The target is the putative N-acetyltransferase YycN from Gammaproteobacteria, and the binder is a 78-residue minibinder. The site combines a largely hydrophobic patch, formed by helix and loop residues, with a more polar surface on neighbouring strands and loops.

Target sequence: MNFTIIPIREEYIDSYWQALDSVAREQKYLAFLKGPPLEMTRDFVKQNLKGNWPHLIALHEEEVIGWCDISSLDRPVFAHIGSLGIGVRAAFRGLGVGKALLAEALKQAREKGLTRIELTVREHNKTARALYQQFGFVVEGIHKNAVCIDGRYENHLSMALLYA

Starting binder: SRFSRMSRRELERLREQIFENLEWLGFDIEELKAMSRDELEELFGPDSVRRRFRGFPFAIAFFSEHFDDIIYFLLYAP

Backbone model:
Amino acid sequence: MNFTIIPIREEYIDSYWQALDSVAREQKYLAFLKGPPLEMTRDFVKQNLKGNWPHLIALHEEEVIGWCDISSLDRPVFAHIGSLGIGVRAAFRGLGVGKALLAEALKQAREKGLTRIELTVREHNKTARALYQQFGFVVEGIHKNAVCIDGRYENHLSMALLYA
Amino acid sequence: SRFSRMSRRELERLREQIFENLEWLGFDIEELKAMSRDELEELFGPDSVRRRFRGFPFAIAFFSEHFDDIIYFLLYAP
């Protein structure tokens, strides 16, 4: 399995958007249950590029199969914090894509001078939680009933990685 | 004034995009149209958006880029 990790570029926004939507519609992993509209996704990418925030994609045969972004919380008191999002298309899971994306994004976050990287993850998502713990993320709390899907509540965990 | 420089087709496309984004975020367009400008600025101003949508960067990017568009189509669109 060959894939390449690169910073996102405008020509890949449509493929990135399709990957986002595909993972969101599984309704198992992300905090949203369908992908954002294409123009909202474009705005997000442009803001990350403008601010030089880490925003990586994994490419397989010119198709986006995964992403990892670390973005600003935009308030001065949070300037040291990055908020992490990550996903991998279902057909490409278990092949080291998420690990490669995360490793490069965290390297760039450290180079940018961030000292705290935070995320939320569905409590039941054991694979993602294990990956985050492997990279040194620590659980900081539980958000009970953080999402409601088809009338069923699910918890989120908040996790953070602190750089020394 | 920048809206007066846009064609009717361009305005319709932008309105559709703005309303689709707001609906995706869970807002009811008719409730928003009933709000005053002051209420919309309180709801969607940069400080409120950053507090309300912490950790949800798609929303922050949308409101940062399109605040004036949102106000125009909710309050002033023909």

All structures and effects on binding here are computed predictions, with no laboratory measurement behind them.

At the start, binder W24 lies along the target loop from F32 to P37, and binder F58 sits among target L20, F32, P36, M40, T41 and F44. Binder R50 and R54 form salt bridges with target D74 and E118, respectively. Each round mutates the incumbent, the best binder so far, and is judged against it.

Round 1 tries N21Q+P57S. N21, in the binder's first helix, touches target P37 and M40, while P57, in its fifth helix, rests on target F44 and S71. The pair is expected to enhance affinity and is carried forward. The binder shifts: Q21 keeps only target M40, and S57 stays against target F44 while hydrogen bonding to D69. A hydroxyl may suit this polar edge of the patch better than proline, though neither mutation is tested alone.

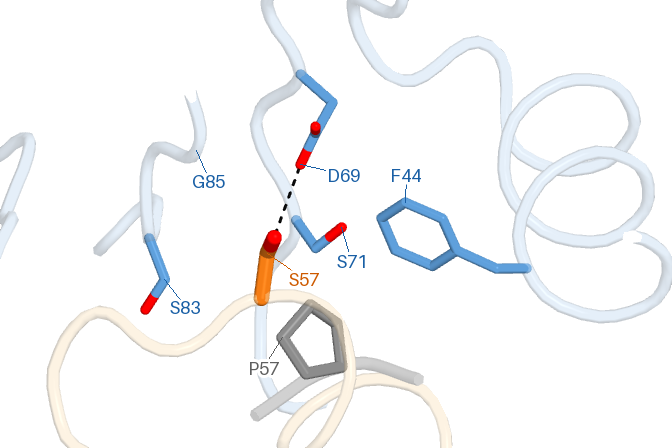
P57S beside target F44, D69, S71 and S83, with the old side chain gray, the new one orange and target residues blue. Here and below, any dashes link polar atoms that lie close in one sampled model; the text follows the consensus of the predictions, so the two can differ.

Round 2 makes F58A+A61Y in the fifth helix. F58 contacts target L20, F32, P36, T41 and F44, and A61 also meets target F44. The variant is expected to be a much weaker binder and is dropped. A58 reaches only target F44, while Y61 lies against target D43 and Q47. Emptying the hydrophobic patch is a likely cost, although the bulky tyrosine may contribute.

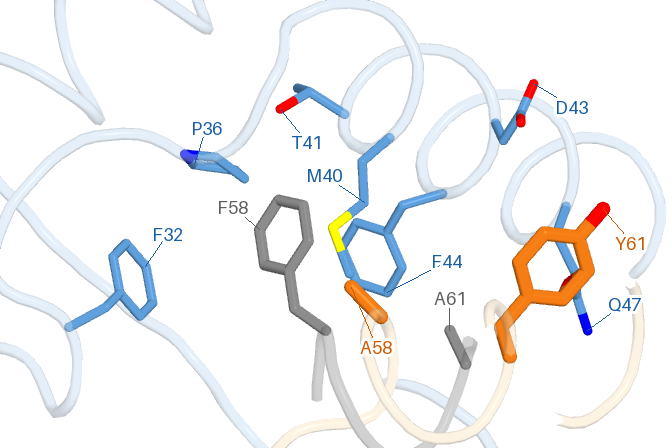
F58A+A61Y with target F32, P36, M40, T41, D43, F44 and Q47.

Round 3 tests F56L+F58G. F56, in the loop before the fifth helix, leans on target A31 and F32, next to the patch that binder F58 fills. This is expected to reduce affinity sharply, so the incumbent stays. The variant cannot be placed reliably on the target, leaving no contacts to interpret. Losing two aromatic rings plausibly removes much of the packing, and glycine may also loosen the helix.

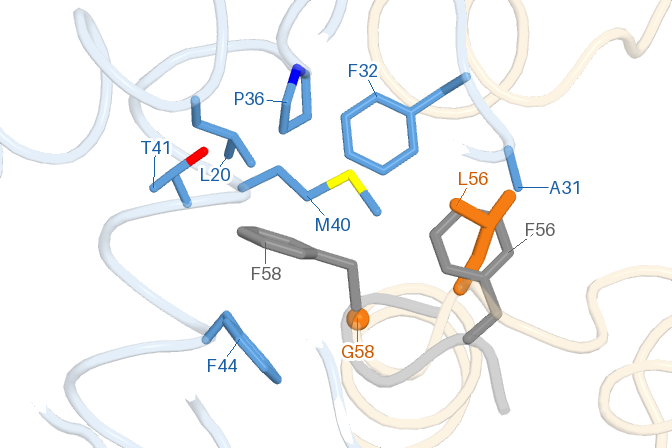
F56L+F58G with target L20, A31, F32, P36, M40 and F44.

Round 4 introduces R54K in a binder loop. The arginine forms a salt bridge with target E118 but also lies near the positive target R116. The mutant is expected to be a stronger binder and becomes the incumbent. K54 still touches target E118 and remains near R116, but its salt bridge is now with target E140. Lysine's smaller charged group may fit this mixed cluster more comfortably.

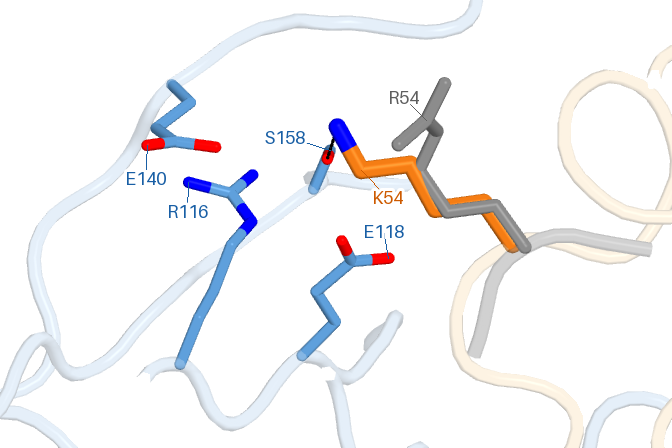
R54K among target R116, E118, E140 and S158.

Round 5 combines W24Y+F56N. W24, in the first helix, covers target F32 and K34 through P37, hydrogen bonding to the backbone of K34 and G35. Binder F56 rests on target A31 and F32. The combination is expected to reduce affinity and is not kept. Y24 gains target M40 but loses F32 and the bond to G35, and N56 only grazes its former partners. Both mutations thin the packing around target F32, which may explain the loss.

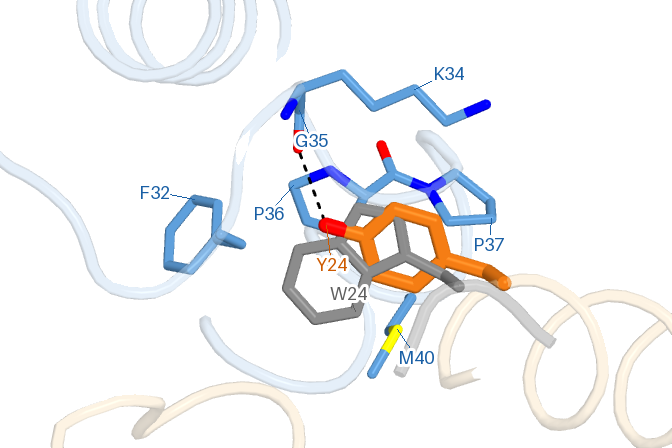
W24Y against target F32, K34, G35, P36, P37 and M40.

Round 6 takes W24Y alone, replacing the tryptophan on that same target loop while leaving binder F56 in place. A weaker binder is again expected, and W24 stays. Y24 bonds to the backbone of target K34 but not G35, and it misses F32. The larger indole seems to span this loop in a way that a phenol cannot.

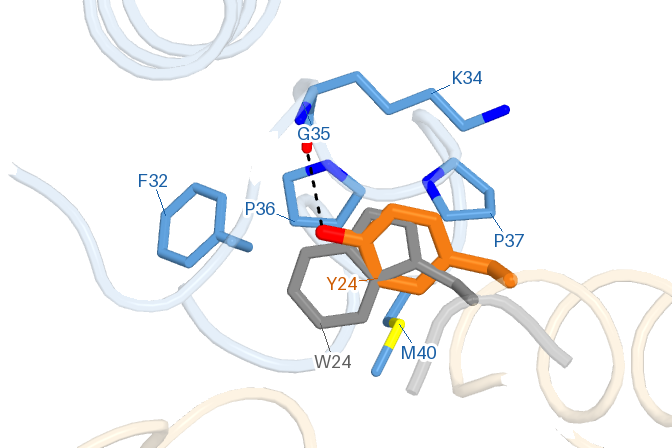
W24Y beside target F32, M40 and the stretch from K34 to P37.

Round 7 tries F58M. In this incumbent, the ring contacts target P36, M40, T41 and F44. Affinity is expected to be essentially unchanged, and the incumbent keeps F58. Methionine reaches the same target residues, which suggests that hydrophobic bulk matters more here than aromaticity.

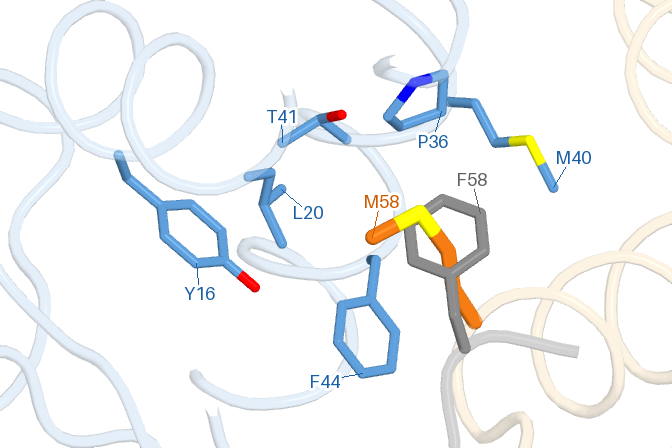
F58M among target Y16, L20, P36, M40, T41 and F44.

Round 8 makes P46N+S64T. The binder's loop residue P46 touches target R75, while S64, in the fifth helix, touches target L73 and bonds to the backbone of D74. The pair is expected to reduce affinity and is set aside. In a shifted pose, N46 has no lasting partner, T64 meets target Q47 and bonds to D74, and binder R50 leaves target F78 and I81. Either a more flexible loop or a branched side chain in the helix could be responsible.

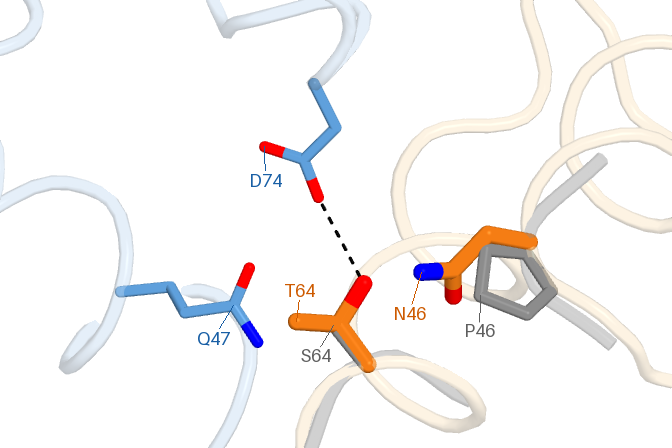
P46N+S64T with target Q47 and D74, the old binder superimposed on the new pose.

Round 9 tests R50F+F56W. R50, in the fourth helix, lies against target F78 and I81 and forms a salt bridge with E118, close to R116. Binder F56 contacts target A31 and F32. The variant is expected to be a weaker binder, and the incumbent stands. The pose moves, and neither new ring holds a steady contact. Phenylalanine cannot replace the salt bridge and tryptophan may be too large for its spot, but the two effects cannot be separated.

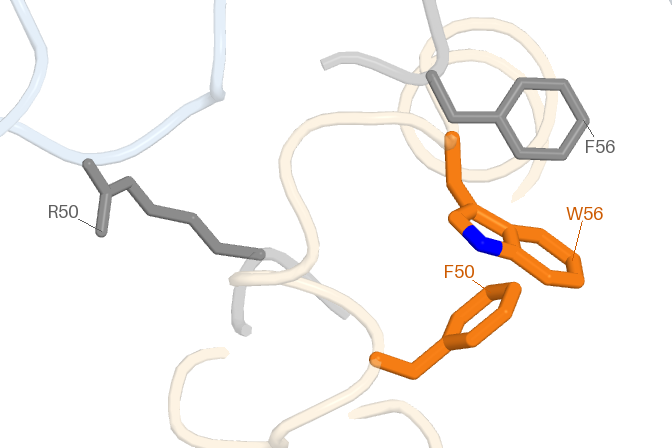
R50F+F56W, with the old binder laid over the new pose and no target residue near enough to draw.

Round 10 makes F56Y, adding a hydroxyl to the ring that sits on target A31 and F32. This is expected to reduce affinity greatly, so F56 is retained. Y56 keeps target A31 but loses F32. The hydroxyl may be hard to accommodate on this nonpolar surface, although the contacts alone do not explain so large an effect.

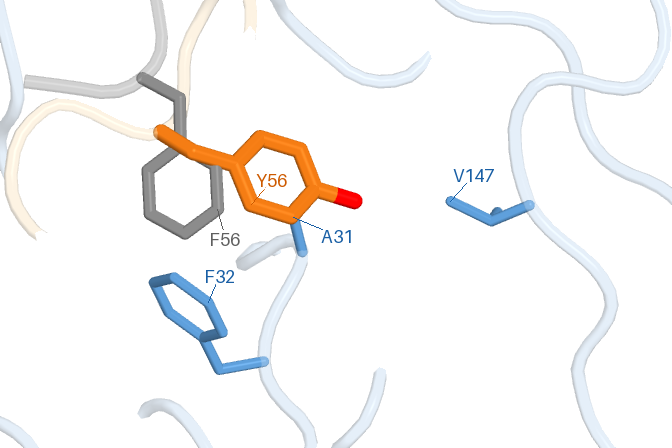
F56Y beside target A31, F32 and V147.

Round 11 pairs R50F+G55A. R50 has its salt bridge to target E118 and its contacts with F78 and I81, while the binder's loop residue G55 just brushes target S83, L84 and E118 through T120. A much weaker binder is expected, and neither mutation is kept. The binder shifts, F50 finds no stable partner, and A55 meets target F32. Beyond the lost salt bridge, the loop may need glycine's small size or backbone freedom, though G55A is not tested alone.

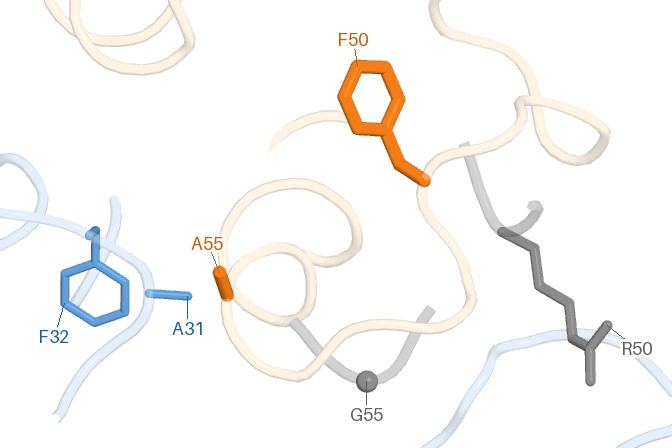
R50F+G55A with target A31 and F32, the old binder overlaid on the new pose.

Round 12 introduces E65R in the fifth helix, where the glutamate rests against target Q47. The mutation is expected to enhance affinity and joins the incumbent. R65 hydrogen bonds to target Q47. Elsewhere, binder Q21 and W24 regain target P37 and M40, respectively, while binder S57 loses its bond to target D69. The new hydrogen bond probably helps, and a positive charge may also suit the vicinity of target D43.

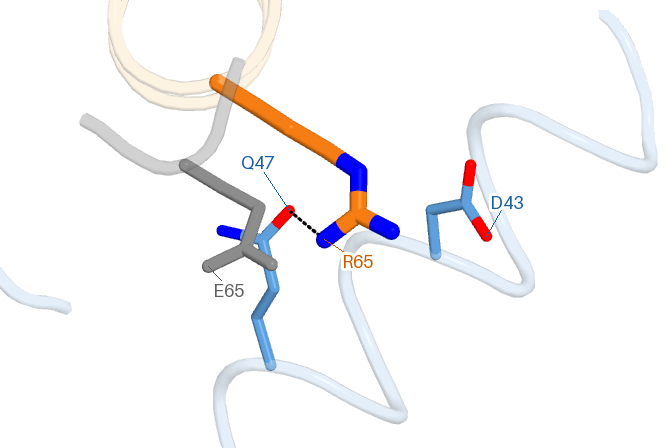
E65R with target D43 and Q47.

Round 13 applies W24Y to the new incumbent, in which W24 covers target F32, K34 through P37 and M40 and makes both backbone bonds. The result is expected to be a weaker binder and is discarded. This time Y24 keeps target F32 and loses M40. The bond to target G35 is missing in every tyrosine variant, making it the more consistent explanation.

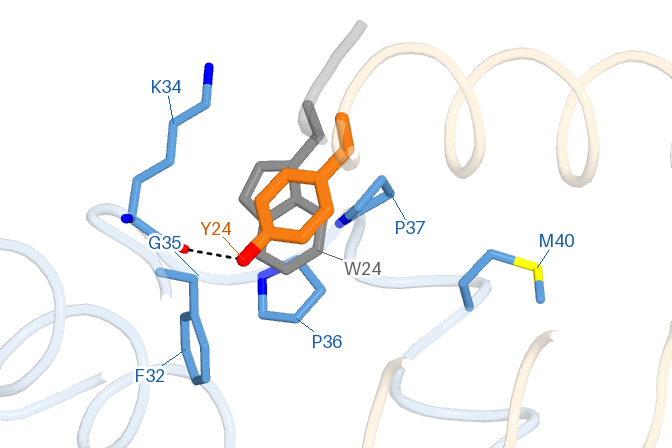
W24Y along target F32, K34, G35, P36, P37 and M40.

Round 14 tries W24Y+A61S, changing the same loop-bound tryptophan along with the alanine that touches target F44. Together they are expected to reduce affinity severely, and the incumbent holds. Y24 again lacks the bond to target G35, and S61 trades target F44 for a hydrogen bond to Q47. Since W24Y alone costs less on this incumbent, A61S appears to add to the loss, perhaps by giving up a small hydrophobic contact.

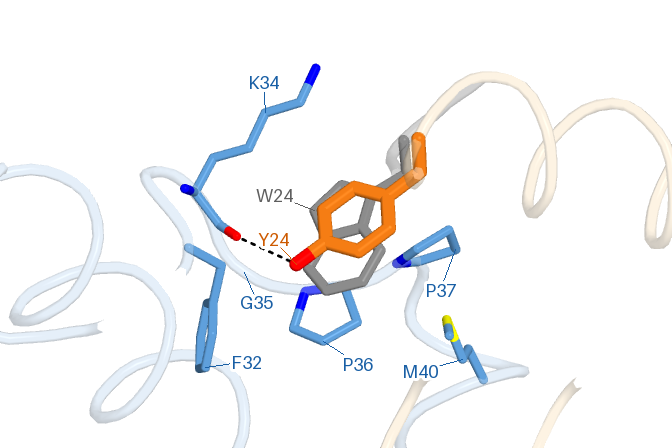
W24Y with target F32, K34 through P37 and M40.

Round 15 makes F58A alone, removing the ring that sits among target L20, F32, P36, M40, T41 and F44. The mutant is expected to be a far weaker binder and is rejected. No dependable bound arrangement emerges. Given that methionine is tolerated, the likely reason is that alanine is too small to fill the patch.

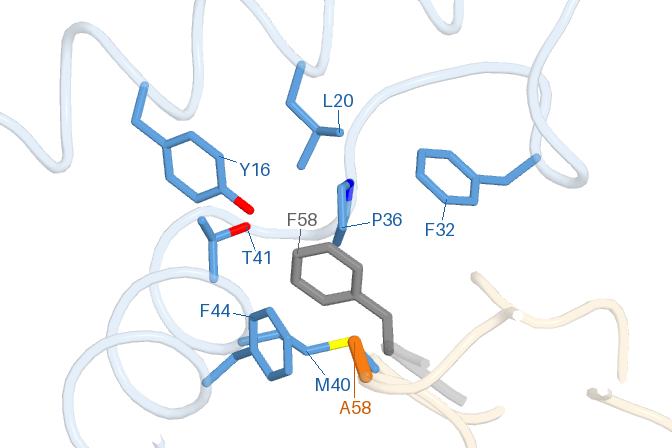
F58A among target Y16, L20, F32, P36, M40, T41 and F44.

The best design overall is the incumbent from round 12, carrying N21Q+R54K+P57S+E65R. It is expected to be a much stronger binder than the starting design, and its interface is predicted with confidence.

Final binder: SRFSRMSRRELERLREQIFEQLEWLGFDIEELKAMSRDELEELFGPDSVRRRFKGFSFAIAFFSRHFDDIIYFLLYAP

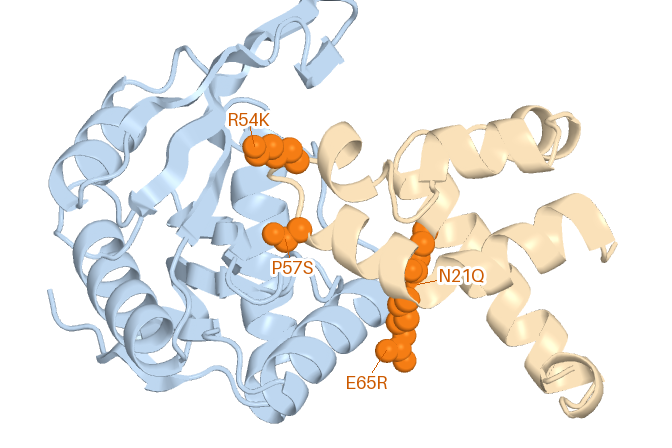
The final complex, with the target pale blue, the binder pale orange and the side chains that differ from the start as orange spheres.

The predictions favor a hydrophobic core at binder positions 24, 56 and 58. Position 24 prefers tryptophan, which covers the target loop and bonds to the backbone of both K34 and G35. Position 56 does best as phenylalanine against target A31 and F32. Position 58 needs a large nonpolar side chain, phenylalanine or methionine, to reach target P36, M40, T41 and F44. Beside it, binder A61 offers a small nonpolar contact to target F44.

Around that core, the predicted gains come from polar residues: lysine at 54 near the target's charged cluster, arginine at 65 bonding to target Q47, and glutamine at 21 together with serine at 57. Their partners can change, as in the final design S57 bonds to target S71 and S83, and K54 rests on target T120 without a salt bridge.

The predictions argue against tyrosine at 24 or 56 and against small residues at 58. On the less direct evidence of paired mutations, they also favor leaving binder P46, R50, G55, A61 and S64 as they are.